# Nanobody recognition of a bacterial histidine kinase

The target was a histidine kinase from Hyphomicrobiales, possibly just one domain of the full protein.

Target sequence: MGAHQVPSLIGTSEKVVDGQTVYPPKLLDLVHLSCQTFGDPELERDVLLLFLDQVESTGRALRATTSAVERGRLYHLVKGSARGVGAFQLAALAEDGEDDPQDDAHLAATLSAIEAVSSRVDELLAI

Starting nanobody (VHH): QVQLQESGGGLVQPGGSLRLSCAASGTLSSFRFMGWYRQAPGKERELVASIFGNGYTKYAESVEGRFTISRDNVKNTLYLQMNSLKPEDTAMYYCRDIFDDSWGQGTQVTVSS

The predicted pose of the binder on its target:
């Protein structure tokens, strides 16, 4: 018995595993984002656009560097940006990378998560 | 990494005013959702006021009309002007870039009758 995606009405996907409904881990916690922006859709959009610009720039820098010191700095930037918008899984991966910057597996995981969160943000912004 | 240092807190009577300052170690113009947060004893931290790089400002309902956030890009300083202070405004106040993962020491505001 495996997981499969069940369509939902409001931007979330459901999976059923072992006969139980399981919601996939949130790429972006919209309740958190709403709290940070006072529930204002225009502010939410502005924050998401700023996040997208910063996280994509930081991801490019992460790909370009081999310095453990610079990786640590860039992981710290990703962690903060991700926590700010509610991308808590990305923040956790960036924290793991910050704690062990020489581990290329952390780098690959963080870069993959940046792409996933960026794609989710693109969907929310209809771009 | 930008480091932020809060100042300007103090003891003030109800109805009084204070201006909080947040000095940045780097350029604030690069730009960002900046905010003032506060934490009262026994409560969670809350966002009180925010300012975007485009100049947009937003306030928590409890301080709307009484508090004003602003910034001075020449001085690299974020401000919170607090007017008509109430005892319930008593808290430790922190400035922060929403995208940073660190908190400073903050500055204490105490409003007592």
């Amino acid at each position: 018995m495996g997981a499969h995606q069940v369509p939902s009405l409001i931007g979330t996907s459901e999976k059923v595993v072992d006969g139980q409904t399981v919601y996939p881990p949130k790429l972006l916690d919209l309740v958190h984002l709403s709290c940070q922006t006072f529930g204002d859709p225009e502010l939410e959009r502005d924050v998401l656009l700023l996040f997208l610009d910063q996280v994509e720039s930081t991801g490019r820098a992460l790909r370009a560097t081999t310095s453990a010191v610079e990786r640590g700095r860039l992981y710290h930037l990703v962690k903060g940006s991700a926590r700010g918008v509610g991308a808590f899984q990305l923040a956790a991966l960036a924290e793991d990378g910050e704690d062990d910057p020489q581990d290329d597996a952390h780098l690959a995981a963080t870069l993959s998560a940046i792409e996933a969160v960026s794609s989710r943000v693109d969907e929310l912004l209809a771009i | 990494q930008v480091q932020l240092q809060e100042s300007g807190g103090g003891l003030v009577q109800p109805g009084g005013s204070l201006r909080l300052s947040c000095a940045a170690s780097g350029t604030l113009s690069s730009f960002r959702f900046m905010g003032w947060y506060r934490q009262a004893p026994g409560k969670e931290r809350e966002l009180v006021a925010s300012i975007f790089g485009n100049g947009y400002t937003k306030y928590a309902e409890s301080v709307e009309g009484r508090f004003t956030i602003s910034r001075d890009n020449v001085k690299n300083t974020l401000y919170l002007q607090m007017n008509s202070l109430k005892p319930e405004d008593t808290a430790m106040y922190y400035c922060r870039d929403i995208f940073d993962d660190s908190w400073g020491q903050g500055t204490q505001v105490t409003v007592s009758s």

The site was mostly helical. It included the target's nonpolar L43, V47, L50, F51 and V85, the small G80, S81 and G84, polar Q36 and H76, and basic K79 and R83. A loop supplied F38 and D40. Numbering runs sequentially along each chain, without an antibody scheme.

The starting binder met this surface with F33 in CDR1, with F52, Y56 and K58 in CDR2, with I98, F99 and D101 in CDR3, and with framework residues Y37 and L47. Each variant was built on the current lead, the best design up to that point, and compared with it. All structures and binding effects came from computation, not experiment.

## F52L

With F52L in CDR2, predicted affinity was higher. Phenylalanine had lain against the target's L43, D46, V47 and L50, whereas leucine reached only L43 and D46. Elsewhere, binder Y56 gained contact with target L43, and binder A60 with target F38. The smaller side chain may have let its neighbours settle closer. This variant became the current lead.

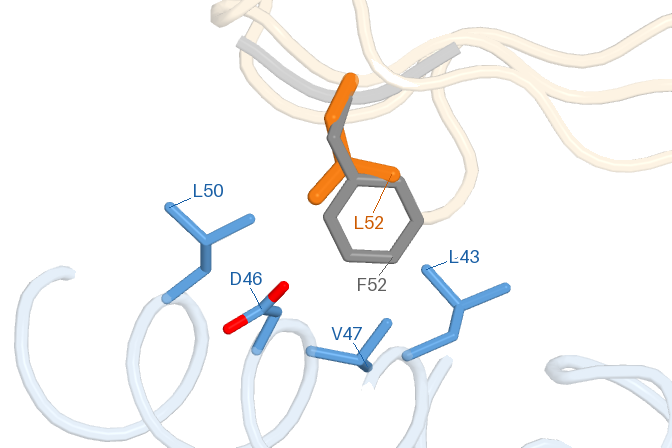
F52L is shown with the old side chain in gray, the new one in orange, and target L43, D46, V47 and L50 in blue. Only one of the repeated predictions is pictured each time, with dashes for its possible hydrogen bonds; the description keeps to bonds found in a majority of the models.

## F99Y, D100H and D101Y

Together, F99Y, D100H and D101Y sent computed binding sharply down. Binder F99 had nestled among target V47, L50, F51, S81 and V85, with a main-chain hydrogen bond to S81. Beside it in CDR3, D100 had only grazed the target, while D101 formed salt bridges to target K79 and R83. The variant could not be placed reliably. A hydroxyl among nonpolar groups and the loss of charge pairing were both plausible costs.

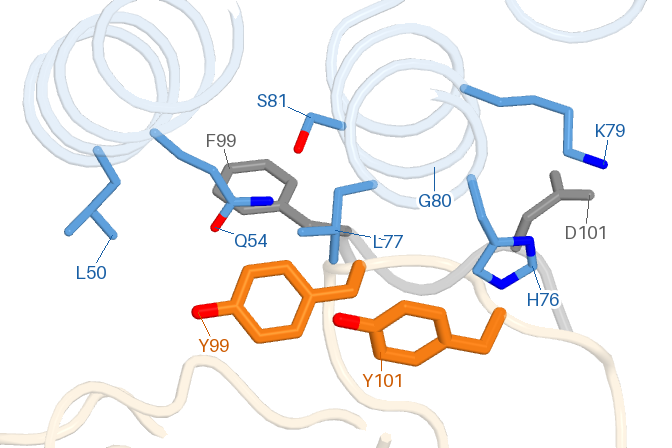
F99Y and D101Y are overlaid on the lead's pose, near target L50, H76, K79 and S81.

## S50G, K58Y and F99W

The variant carrying S50G, K58Y and F99W scored far below the current lead. In CDR2, S50 had lightly brushed target F38 and L43, while K58 rested on both and paired with target D40. No dependable binding geometry emerged. Tyrosine removed the positive charge and tryptophan may have crowded the space around position 99, but their effects could not be separated.

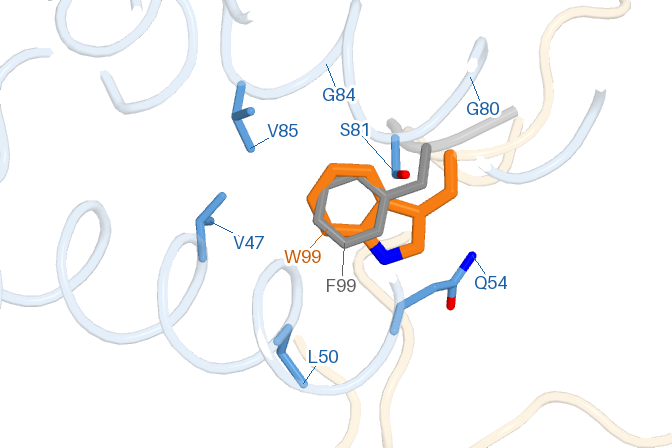
F99W is shown among target V47, L50, S81 and V85.

## R32T

R32T in CDR1 was predicted to be harmful. In the current lead, arginine lay along target L50 and D53, forming a hydrogen bond to the L50 backbone and a salt bridge with D53. Threonine still touched L50 and hydrogen-bonded to target Q54, but binder L47 lost contact with target Q36, as did binder Y56 with target L43. A long, positively charged side chain may have suited this edge of the site better.

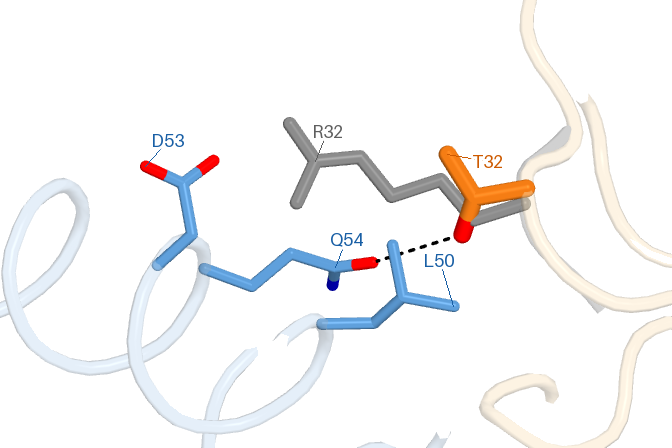
R32T appears beside target L50, D53 and Q54.

## I98F and D101S

Predicted affinity was lower with I98F and D101S. Isoleucine had leaned on target Q36 and G84, which the larger phenylalanine only skimmed. Serine traded the salt bridges to target K79 and R83 for a hydrogen bond to the H76 backbone. Binder F99 also lost its contact with target V47 and its main-chain bond to S81, suggesting that the pair of changes had shifted CDR3.

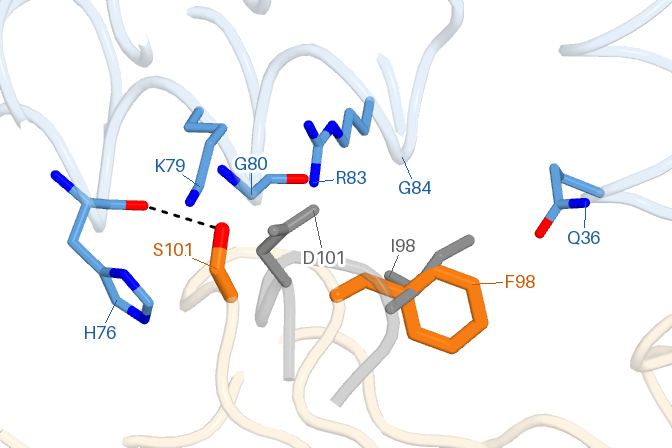
I98F and D101S are drawn with target Q36, H76, K79, R83 and G84.

## S50F and F99I

S50F with F99I was expected to hurt severely. Binder position 50, previously just within reach of target F38 and L43, now carried a bulky ring, while position 99 lost the ring that had met target V47, L50 and F51. The modelled complex was too uncertain to distinguish crowding at one position from poor filling at the other.

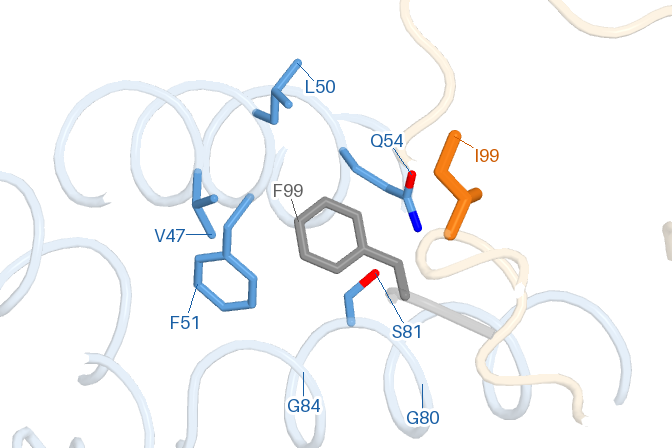
F99I is superimposed on the lead's pose, beside target V47, L50 and F51.

## F31I

F31I was predicted to be harmless, with no clear benefit. Neither side chain made lasting contact with the target from this CDR1 position, which probably explained the tolerance. Binder K58 stopped packing against target D40 at no evident cost. The current lead was retained.

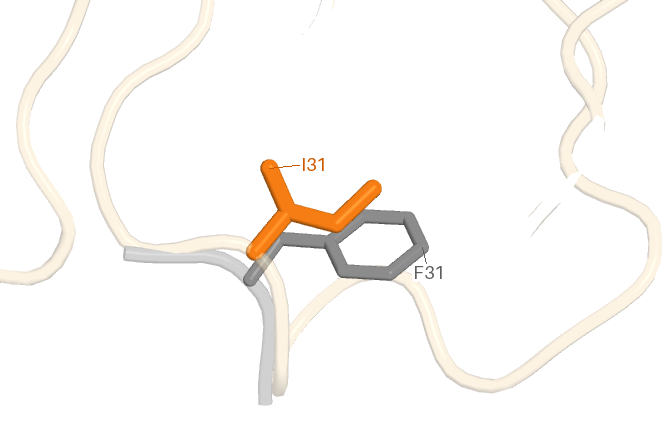
F31I is shown with no target residue near enough to draw.

## F33Y, I98A and F99W

Combining F33Y, I98A and F99W made predicted affinity much lower. Binder F33 had touched target V47, I98 had met Q36 and G84, and F99 had occupied the nonpolar patch. Shrinking one CDR3 side chain while enlarging the next may have spoiled the fit, though there was no trustworthy structure to confirm it.

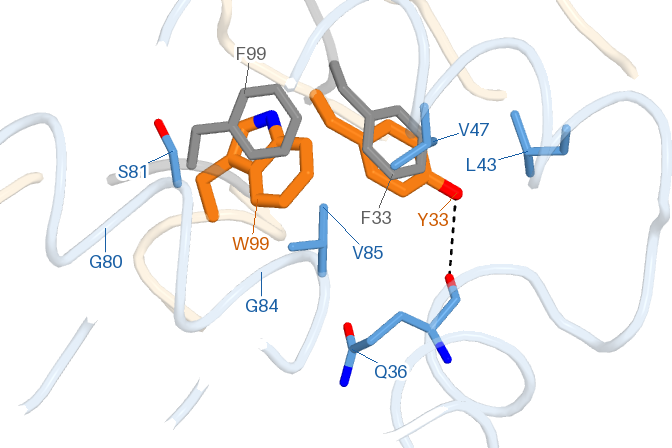
F33Y and F99W appear with target Q36, L43, V47 and V85.

## K58Q and F99L

K58Q and F99L together scored far below the current lead. Neutral glutamine could not reproduce lysine's salt bridge to target D40, and leucine lacked the broad, flat face that phenylalanine had offered target V47, L50 and F51. Either loss could have mattered, and the binder's placement remained unresolved.

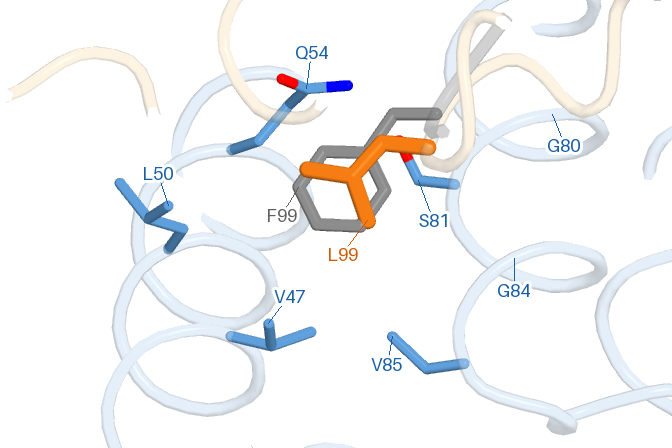
F99L is drawn near target V47, L50, S81 and V85.

## R32S and L52Y

Computed binding went down with R32S and L52Y. Serine lacked the reach and charge that had linked arginine to target D53, and tyrosine returned a ring to the place where leucine had met target L43 and D46. Both readings agreed with the earlier single changes, but the new contacts could not be established.

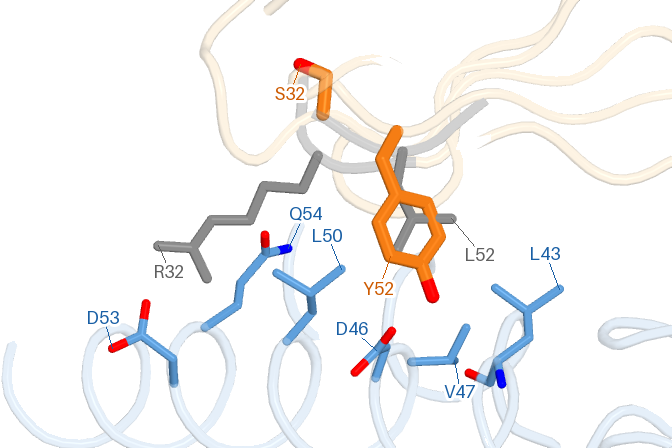
R32S and L52Y are laid onto the lead's pose, near target L43, D46, L50 and D53.

## F33L, D100G and D101N

The combination of F33L, D100G and D101N was expected to hurt. It removed the binder's aromatic ring beside target V47, an aspartate at the fringe of target H76 and G80, and the charge paired with K79 and R83. Losing those salt bridges was a reasonable suspect, although the variant gave no reliable geometry and isolated none of its changes.

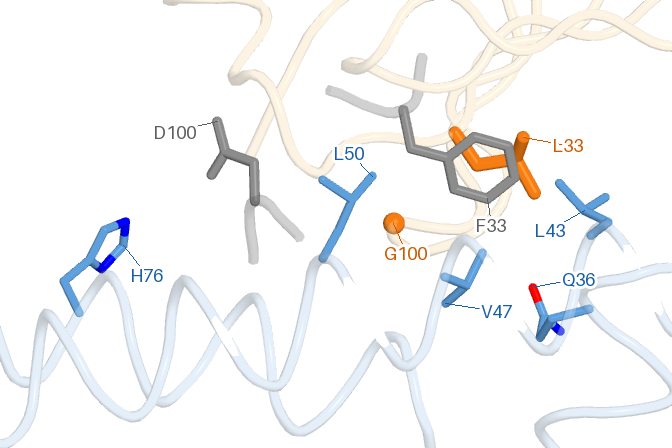
F33L and D100G are shown with target Q36, L43, V47 and H76.

## F99S and D101L

F99S with D101L scored below the current lead. Small, polar serine replaced the ring that had faced the target's nonpolar patch, and nonpolar leucine replaced the carboxylate that had faced K79 and R83. Each seemed a chemical mismatch, though how this variant would sit was unclear.

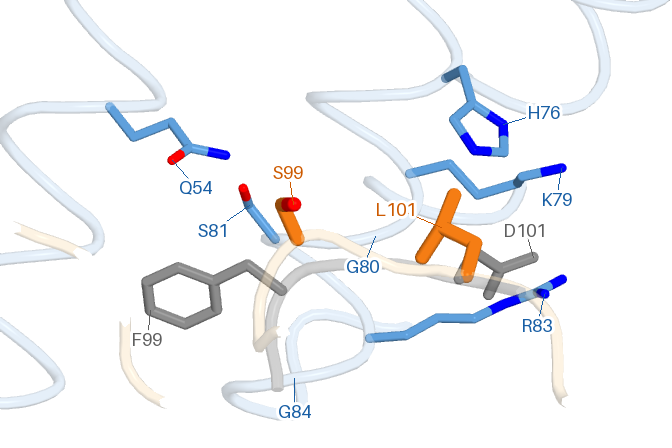
F99S and D101L are overlaid on the lead's pose, beside target K79, G80, S81 and R83.

## F31I, F33Y and D100G

With F31I, F33Y and D100G, computed binding went up. Binder Y33 preserved the contact with target V47 and added a hydrogen bond to the backbone of target Q36. Binder I31 still had no stable contact, and G100, like the aspartate before it, only grazed target H76 and G80.

Since F31I alone had been neutral, the gain probably came from tyrosine's hydroxyl, glycine's backbone freedom, or both. Each had appeared earlier in a losing combination, which showed why a group's result need not apply to every member. All three changes joined F52L in the current lead.

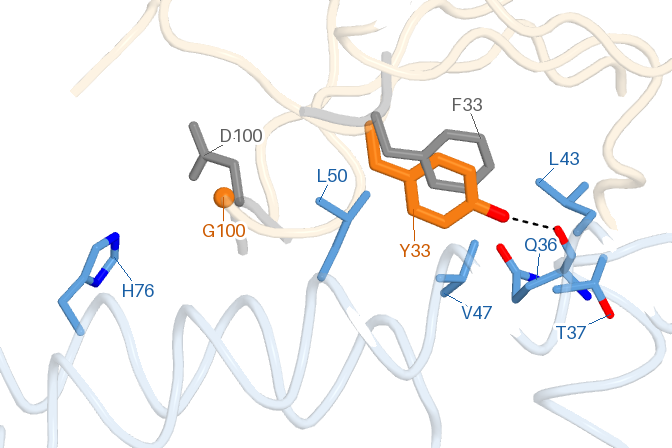
F33Y and D100G appear with target Q36, T37, V47 and H76.

## K58W and F99L

K58W plus F99L was predicted to be very harmful. The binder again gave up both the charge facing target D40 and the ring facing V47, L50 and F51, and no convincing arrangement was found. The result echoed K58Q with F99L, leaving the share of each position unknown.

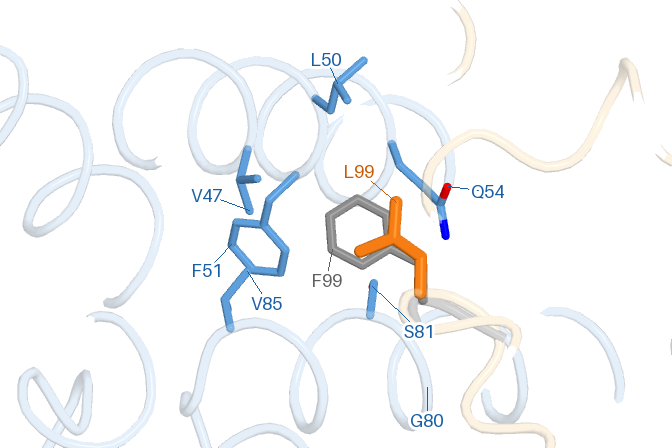
F99L is placed on the lead's pose, among target V47, L50, F51 and V85.

## I98R

I98R alone made predicted affinity much lower. In the current lead, this isoleucine made only glancing contact with target Q36, G80 and G84, so lost contacts hardly explained so large a drop. The variant's orientation was uncertain, but a long, charged side chain may have had too little room or too little access to water there.

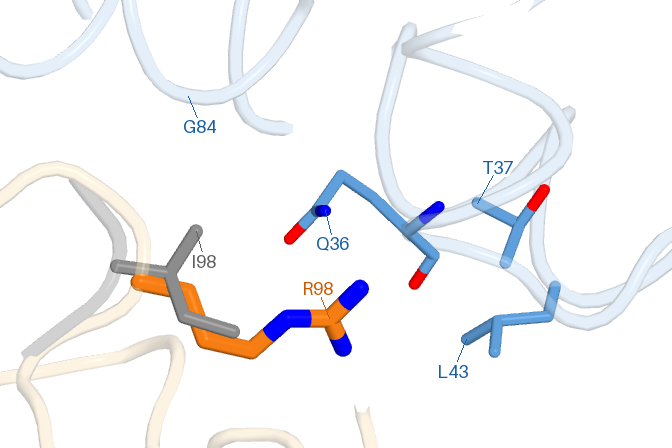
I98R is superimposed on the lead's pose, near target Q36, T37, L43 and G84.

## F99E

F99E drove computed binding steeply down. A carboxylate replaced the ring that had sat among target V47, L50, F51, S81 and V85, and the complex could no longer be modelled with confidence. Here the loss belonged to position 99 alone. It probably reflected both the missing ring and the cost of stripping water from a charge on a nonpolar surface.

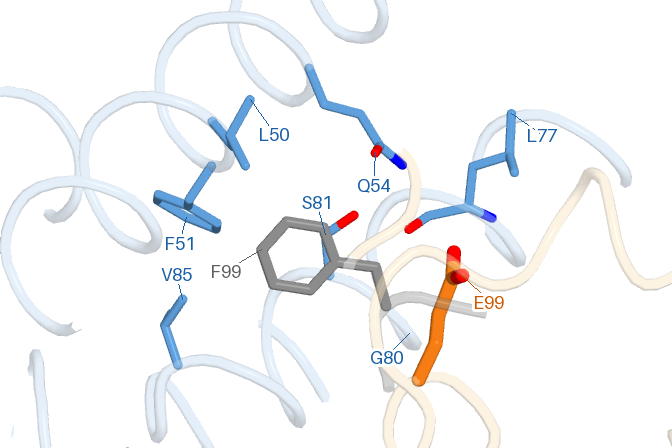
F99E is shown among target L50, F51, S81 and V85.

## R32K and Y56P

The variant with R32K and Y56P scored above the current lead. Lysine rested on target L50, replacing arginine's salt bridge to D53. In CDR2, tyrosine had hydrogen-bonded to target D40 and touched L43, whereas proline made no persistent contact. Binder Y33 gained contact with target L43 and binder D101 with target H76, while F99 lost its main-chain bond to target S81.

These exchanges did not clearly explain the gain. Lysine preserved length and charge, and proline may have stiffened CDR2 favorably, but neither was tested alone. Both were kept.

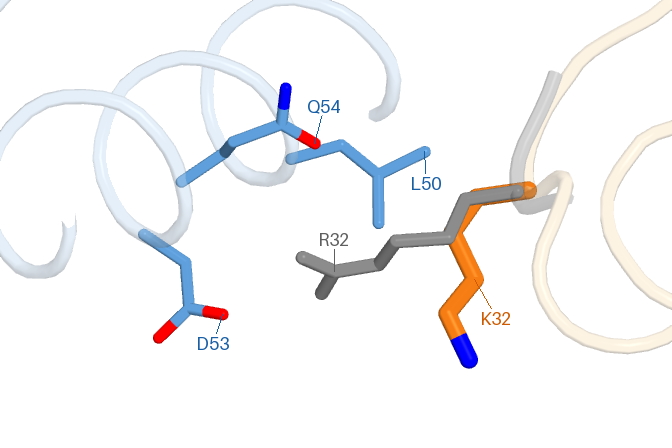
R32K is drawn beside target L50, D53 and Q54.

## The final design and what the target favored

The best design carried F31I, R32K, F33Y, F52L, Y56P and D100G. Its predicted affinity was far higher than that of the starting nanobody, and its interface was modelled with moderate confidence.

Final sequence: QVQLQESGGGLVQPGGSLRLSCAASGTLSSIKYMGWYRQAPGKERELVASILGNGPTKYAESVEGRFTISRDNVKNTLYLQMNSLKPEDTAMYYCRDIFGDSWGQGTQVTVSS

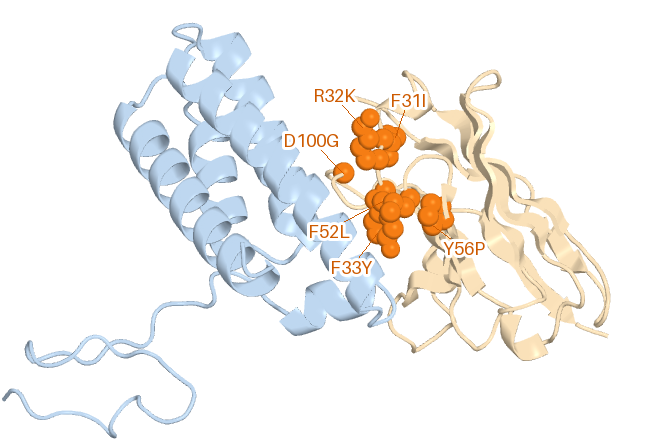
The final complex has the target in pale blue and the binder in pale orange, with side chains that differ from the start as orange spheres.

The predictions favored a nonpolar centre flanked by matched charges. Binder F99 covered target V47, L50, F51 and V85, while binder K58 paired with target D40, and binder D101 with target K79 and R83. Every variant that altered one of these binder residues scored lower, although only F99 was ever changed alone. Framework Y37 and L47 supported the interface around target Q36 and F38.

Around that core, the predictions preferred leucine to an aromatic ring at binder position 52, and a long, basic side chain at 32. The best combination also had tyrosine at 33, offering both packing and a hydrogen bond, with proline at 56 and glycine at 100. Position 31 tolerated either nonpolar residue tried. The computed results argued against replacing F99, putting a bulky or positively charged residue at 98, shortening residue 32 to a small polar one, or removing the charges at 58 and 101.